# Edits to an antibody Fv against an anti-sigma factor antagonist

The target was the anti-sigma factor antagonist from Desulfovibrionaceae.

Target sequence: MALNQIDEGGVVILAVDGNLDGEGTQALEEKVLSLLENGTTKLLFDFSGLDYINSSGLRVLVLAYQRLKKNSGLVAICGVKDYIQEVFEVSGYDKIFPLYSSRADALGGL

Starting Fv, with VH and VL each numbered sequentially: VH: QVQLVQSGAEVKKPGASVKVSCKAFGYTFTSYPIHWVRQAPGQGLEWVGWIMPDSGRTNYAQKFQGRVTMTRDTSISTAYMELSRLRSDDTAVYYCARYLSAGLALAIWGQGTMVTVSS VL: DIQMTQSPSSVSASVGDRVTIACRASESIDNDLNWYQQRPGKAPQLLIYAASNLASGVPSRFSGSGSGTDFTLTINSLQPEDFATYYCQQTYSSPFTFGGGTKLEIK

Predicted starting complex, target first:
């Protein structure tokens, strides 16, 4: 799992390549908590390279949503593959997170 | 109709290699990972690894690292699993499978390919 | 690797019986647990995903429960077609390991 941060016009983008399971989820959680502690208010998860996400990975997304919502911030997700989209739909997270087809579309909506 | 069709049974000697194919029908091949699972005669299921058909990225169980290679040809919607340096305990039915729905459940399975390794 | 332990390894039962099969993970896997049925000579078929959700077309006599480390598959009022081998699989972390199986035989 590779994790890259990109800062774009007041939005922090976290691009994930590989799996959000085990150690990958732990790395993402640490990064998200650090960004929130340092005052991040707009967070975009770019999942165009995401191959797999388990329940612990989904909990990190919920953590980010809850923390940002509490402080009038925003979180969105872009670029999910079809089978990852199905995971969000069954879990009900498609109703919680704004889902965009691309990074450009997501930045336009944040 | 969504289905996975595998190549036919193989008989190999120890030390040889085998390459099993898995052709996908009825869906966008590059949109879903392909898993490989094996089952020795009278034994349980064992996860071998998976391949992302769009990128070709693979993940193998540690037991098979260095002996298994998973590839695909997107022009014919076909995944491959090659296992080298075969031993008698590699004798198994090899299945390809794909997720259909959430929970990462293996809802679509190929018919299986029997690989027999004997002296 | 996360080890999955099934019990019992085999069970004999009669049509109409209720059977419970256990699956235990070596560490917490939340609800990332699937159940499969395999009839002799056939590929496995998905029964339950995410611990408790019935796959499409699976009869309601099947149910799954549990979270964390301890999971159960229950079959109420066994039918002749239910005599098969049952496997759990964790999908929490790769490698996505299976339990050793539980063979359900007719008495």
């Amino acid at each position: 799992m590779a994790l890259n941060q990109i800062d774009e016009g007041g939005v922090v983008i976290l691009a994930v390549d590989g799996n959000l399971d085990g150690e990958g989820t732990q790395a993402l959680e640490e990064k998200v908590l650090s960004l929130l502690e340092n005052g991040t208010t707009k967070l975009l998860f770019d999942f165009s390279g995401l191959d797999y996400i388990n329940s612990s990975g989904l909990r990190v997304l919920v953590l980010a949503y809850q923390r940002l919502k509490k402080n009038s911030g925003l979180v969105a997700i872009c670029g999910v593959k079809d089978y990852i989209q199905e995971v969000f739909e069954v879990s009900g997270y498609d109703k919680i997170f704004p889902l965009y087809s691309s990074r450009a579309d997501a930045l336009g909506g944040l | 109709q969504v289905q996975l069709v595998q190549s036919g049974a193989e008989v190999k000697k120890p030390g040889a290699s085998v390459k099993v194919s898995c052709k996908a029908f009825g869906y966008t091949f590059t949109s879903y990972p392909i898993h490989w699972v094996r089952q020795a005669p009278g034994q349980g299921l064992e996860w071998v690894g998976w391949i992302m058909p769009d990128s070709g990225r693979t993940n193998y169980a540690q037991k098979f690292q260095g002996r298994v290679t998973m590839t695909r040809d997107t022009s014919i919607s076909t995944a491959y699993m090659e296992l080298s340096r075969l031993r008698s305990d590699d004798t198994a039915v090899y299945y390809c499978a794909r997720y259909l729905s959430a929970g990462l459940a293996l809802a679509i399975w190929g018919q299986g390919t029997m690989v027999t390794v004997s002296s | 690797d996360i080890q999955m332990t099934q019990s019992p390894s085999s069970v004999s039962a009669s049509v109409g019986d209720r059977v419970t099969i256990a699956c235990r993970a070596s560490e917490s896997i939340d609800n990332d647990l699937n159940w499969y049925q395999q009839r002799p000579g056939k590929a496995p078929q998905l029964l339950i995903y995410a611990a408790s959700n019935l796959a499409s077309g699976v009869p309601s006599r099947f149910s799954g429960s549990g979270s964390g480390t301890d999971f159960t598959l229950t079959i109420n009022s066994l039918q002749p077609e239910d005599f098969a081998t049952y496997y759990c699989q964790q999908t929490y972390s790769s490698p996505f390991t299976f339990g050793g199986g539980t063979k359900l035989e007719i008495k």

All structures and binding outcomes came from prediction, not measurement.

(1) The first edit was VL T91V in CDR-L3, where threonine made a backbone hydrogen bond to target Y52. Computed binding was essentially unchanged, and the starting Fv remained the template. Valine kept the bond, which suggested that the threonine hydroxyl was dispensable.

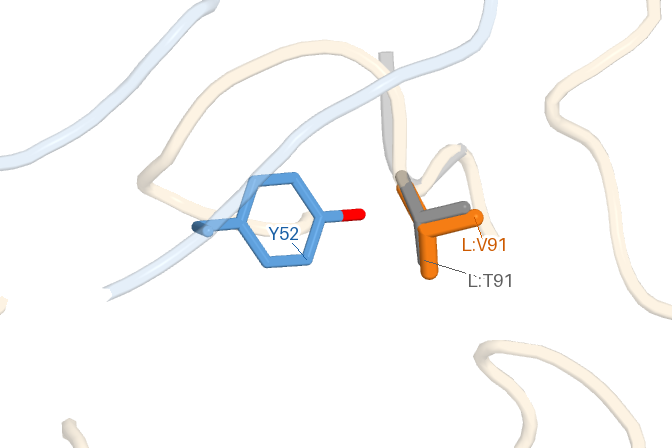
VL T91V beside target Y52, with the old side chain in gray, the new one in orange and the target in blue. Here and below, any dashes link polar atoms that lie close in one sampled model; some don't hold up in repeat predictions, and the text doesn't count them.

(2) VL T91W placed tryptophan at the same backbone contact with target Y52. Computed binding went down, and the edit was dropped. Tryptophan kept the bond and lay against Y52, while VL S93 gained contact with target D21. These contacts did not explain the loss, though the bulky ring may have been hard to accommodate.

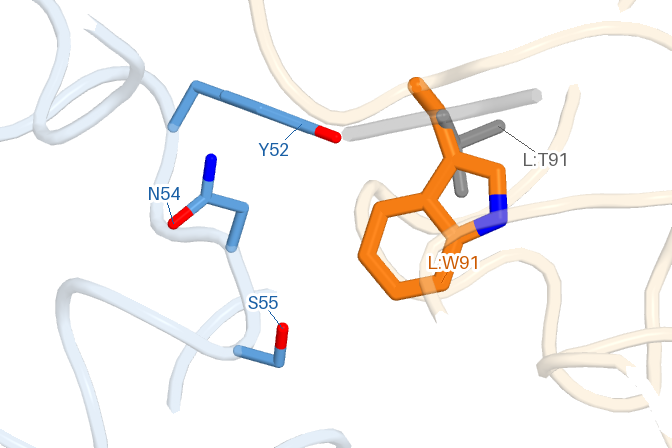
VL T91W with target Y52, N54 and S55.

(3) VL Y92R replaced a CDR-L3 tyrosine that rested against target N54 and S56 and made a backbone hydrogen bond to N54. The variant was expected to be a much weaker binder and was discarded. Arginine retained the bond but lost the packing, and its positive charge lay near target R59. Both changes probably contributed.

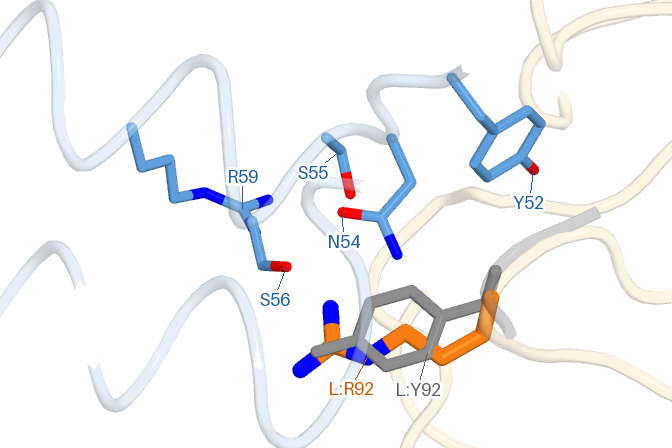
VL Y92R with target N54, S56 and R59.

(4) In CDR-H3, VH L104F enlarged a leucine that touched target Y52 and V87. Computed binding went up, and this variant became the template. Phenylalanine kept those contacts and also reached target I53, Y83 and I84. Its ring probably filled the hydrophobic patch between the target's loop and helix more completely.

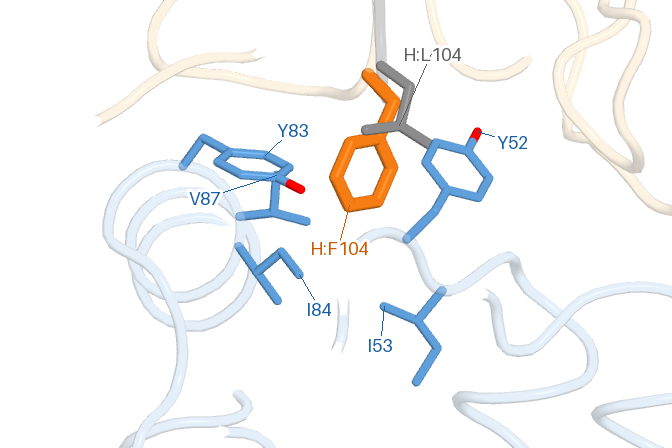
VH L104F among target Y52, I53, Y83, I84 and V87.

(5) VL Y92P substituted proline for the tyrosine lying against target N54 and S56. Computed binding fell sharply, so tyrosine stayed. Proline preserved the backbone bond and packing at N54 but lost S56. Elsewhere, VH F104 lost target I84, and VH S101 gained a hydrogen bond to target E86. Removal of the aromatic ring was the likely cause, perhaps compounded by proline's constrained backbone.

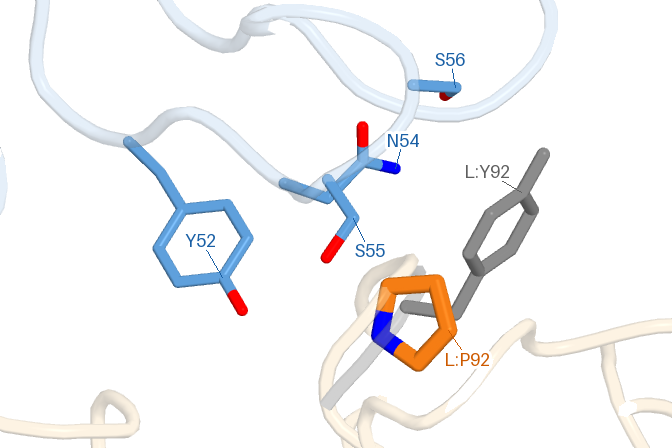
VL Y92P with target N54, S55 and S56.

(6) VH A102G removed the methyl group of a CDR-H3 alanine that had touched target V90 in the starting Fv but had no persistent contact in the template. The result was expected to be a stronger binder and became the template. The glycine backbone and VH S101 both formed hydrogen bonds to target E86, and the backbone of VH S31 bonded to that of target Y83. Glycine's flexibility may have let the loop settle against the helix.

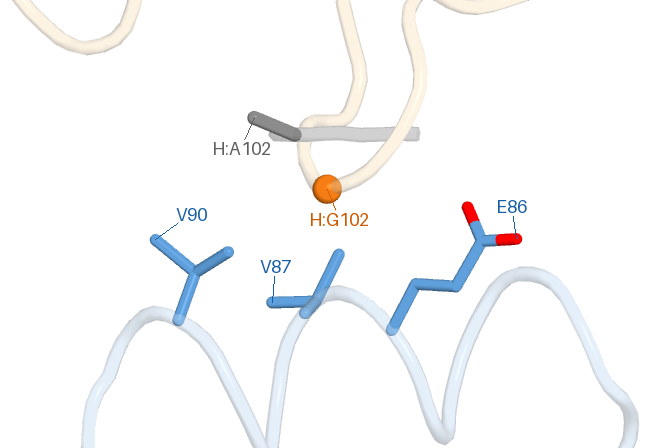
VH A102G with target E86, V87 and V90.

(7) VH S31T altered a CDR-H1 serine that touched and hydrogen-bonded target D82 and shared a backbone bond with target Y83. Computed binding held steady, and serine was retained. Threonine only grazed these residues, suggesting that the serine's contacts added little.

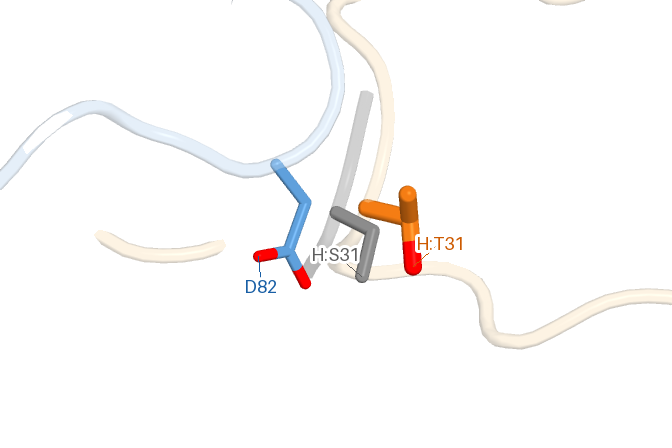
VH S31T beside target D82.

(8) VL Y92F removed the hydroxyl from the tyrosine covering target N54 and S56. The variant was expected to bind about as well as the template, which was kept. Phenylalanine reproduced the packing and the backbone bond to N54, pointing to the ring as the useful part.

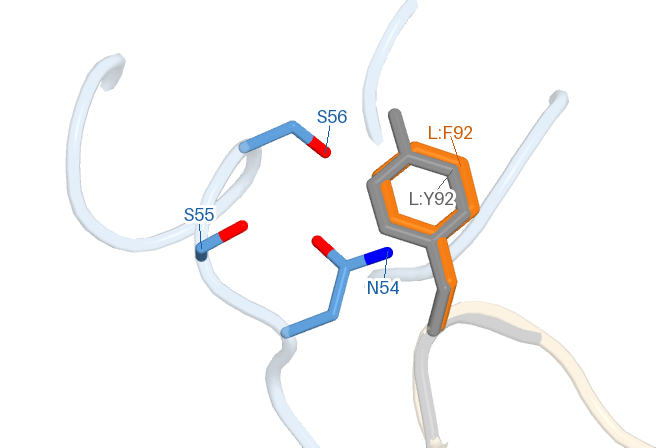
VL Y92F with target N54, S55 and S56.

(9) In CDR-L1, VL D30K reversed the charge of an aspartate that formed a salt bridge with target R59. Computed binding hardly moved, and the edit was not adopted. Lysine lay against R59 despite their like charges, and VL Y92 gained a hydrogen bond to target S56. Either the salt bridge was worth little or the new contacts offset its loss.

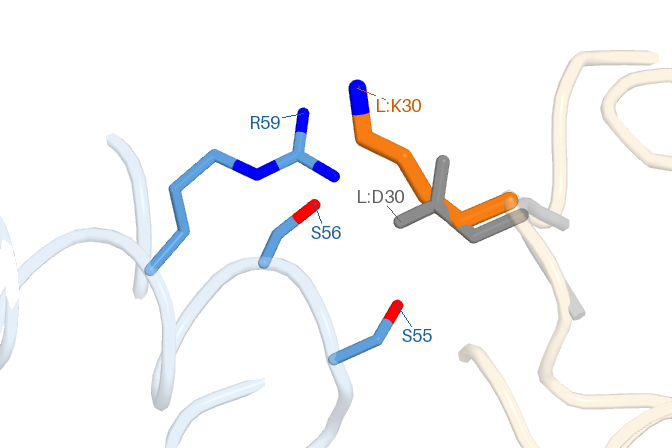
VL D30K with target S55, S56 and R59.

(10) VL F96D put aspartate in place of a CDR-L3 phenylalanine that leaned on target Y52. A large drop in computed binding followed, and the edit was rejected. Aspartate made no lasting target contact. VH S31 lost its backbone bond to target Y83 and VH R57 its packing against target D51, although VH M52 reached target K81. Trading an aromatic contact for a charge that is costly to bury probably accounted for the drop.

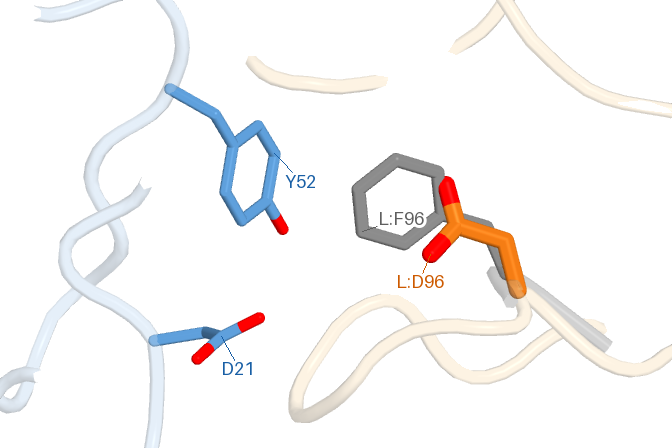
VL F96D with target D21 and Y52.

(11) VH Y32N shortened a CDR-H1 tyrosine that contacted target Y83 and E86 and hydrogen-bonded the latter. Computed binding stayed level, and the template was unchanged. Asparagine merely brushed Y83, and VH S31 lost its hydrogen bond to target D82. The contacts did not explain why these losses were tolerated.

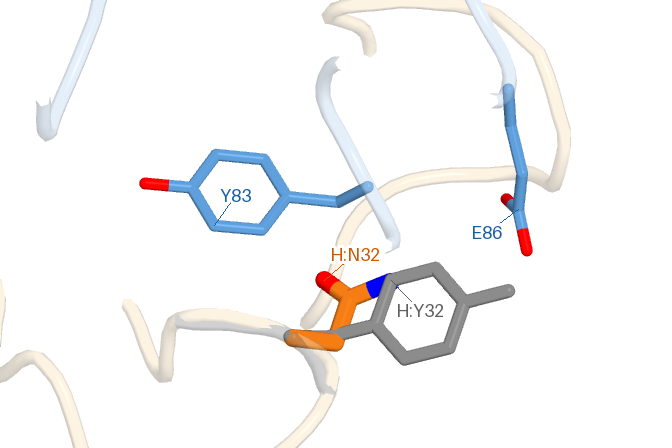
VH Y32N with target Y83 and E86.

(12) VH F104M exchanged the ring contacting target Y52, I53, I84 and V87 for a flexible hydrophobic chain. This variant was expected to be a weaker binder and was set aside. Methionine touched target Y52, Y83, I84 and V87 but missed I53. VH S101 also lost its bond to target E86, and VL Y92 its contact with target S56. The flat, rigid ring apparently fitted this patch better.

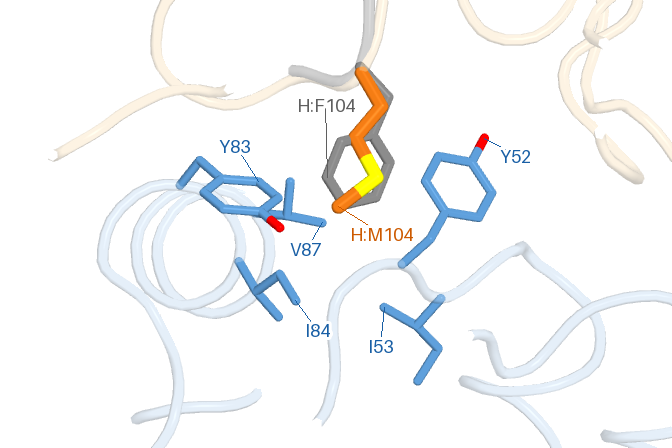
VH F104M among target Y52, I53, Y83, I84 and V87.

(13) VH F104N introduced a small polar side chain where the ring met target Y52, I53, I84 and V87. Computed binding went down, leaving phenylalanine in the template. Asparagine touched Y52 and hydrogen-bonded both it and the I53 backbone, but no longer reached I84 or V87. VH Y99 gained contact with target Y52, while VL Y92 lost target S56. The new bonds seemingly could not replace the hydrophobic packing.

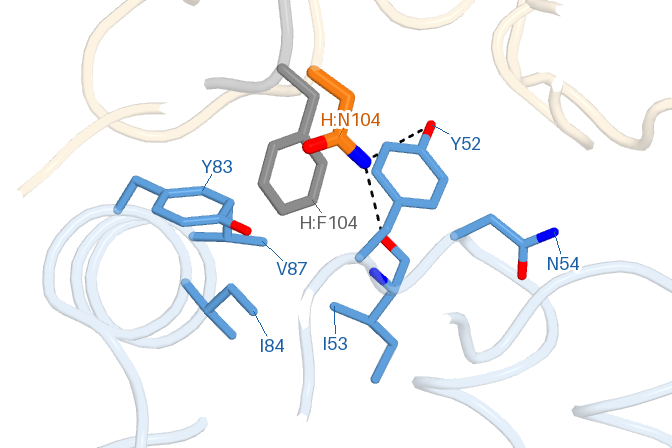
VH F104N among target Y52, I53, I84 and V87.

(14) This step tested VL T91I at the threonine whose backbone bonded to target Y52. No appreciable change in computed binding resulted, and threonine stayed. Isoleucine kept the bond, although VH S101 lost its own to target E86. A backbone contact plausibly tolerated another modest, branched side chain.

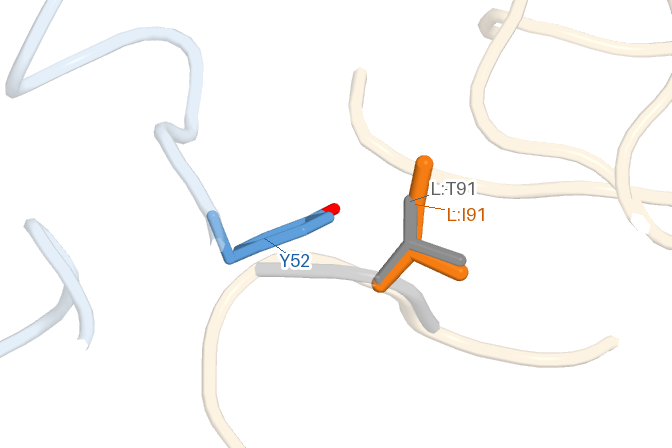
VL T91I beside target Y52.

(15) VL Y92L swapped the ring resting on target N54 and S56 for an aliphatic side chain. Computed binding went down steeply, and the edit was discarded. Leucine held the backbone bond to N54 but packed against neither residue, suggesting that hydrophobicity could not substitute for an aromatic face.

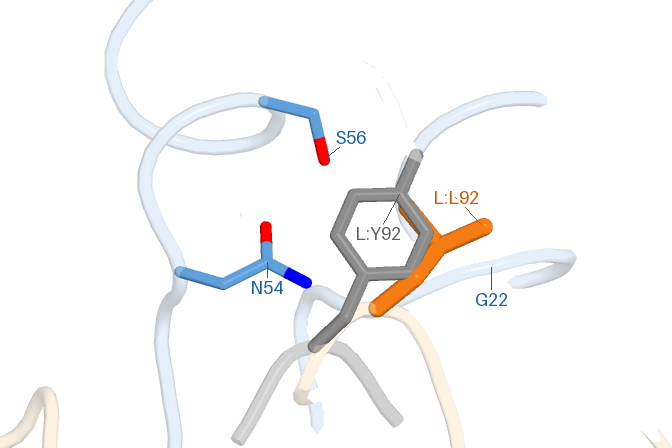
VL Y92L with target G22, N54 and S56.

(16) VL D30Q replaced the aspartate paired with target R59 by a neutral amide. The variant was expected to be a comparable binder and was not carried forward. Glutamine hydrogen-bonded target S55, S56 and R59 and rested against S55, while VL Y92 gained a bond to S56. These polar contacts may simply have balanced the lost salt bridge.

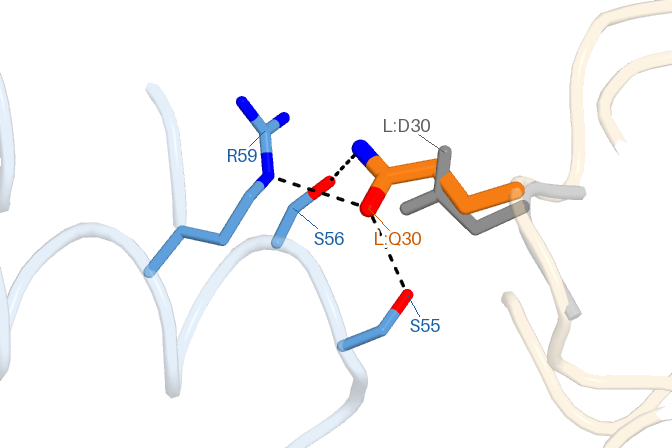
VL D30Q with target S55, S56 and R59.

The best design was the template from step 6, carrying VH L104F/A102G. It was expected to be a much stronger binder than the starting Fv, and its interface was modelled with confidence.

Final Fv: VH: QVQLVQSGAEVKKPGASVKVSCKAFGYTFTSYPIHWVRQAPGQGLEWVGWIMPDSGRTNYAQKFQGRVTMTRDTSISTAYMELSRLRSDDTAVYYCARYLSGGFALAIWGQGTMVTVSS VL: DIQMTQSPSSVSASVGDRVTIACRASESIDNDLNWYQQRPGKAPQLLIYAASNLASGVPSRFSGSGSGTDFTLTINSLQPEDFATYYCQQTYSSPFTFGGGTKLEIK

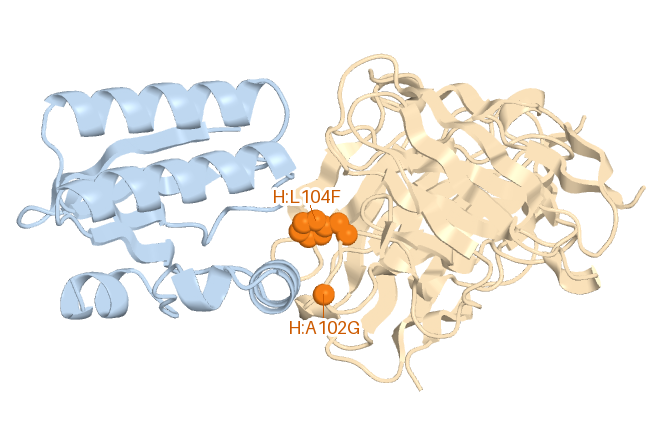
The final complex, with the target in pale blue, the Fv in pale orange and the VH L104F/A102G edits as orange spheres.

The predictions favored aromatic side chains around target Y52 and its neighbors. Phenylalanine at VH 104, spanning target Y52, I53, I84 and V87, outperformed leucine, methionine and asparagine. VL 92 called for tyrosine or phenylalanine over target N54 and S56, and VL 96 for phenylalanine rather than aspartate against target Y52. Glycine was preferred to alanine at VH 102, where its backbone met target E86. Salt bridges from VH D54 to target K81 and from VH R57 to target D51 were also present, but those positions were never edited.

The edits at VH 31, VH 32 and VL 30 left computed binding about level, as did valine or isoleucine at VL 91, so gained or lost polar contacts were a poor guide on their own. The predictions argued against tryptophan at VL 91 and, most strongly, against replacing the rings at VL 92 and VL 96.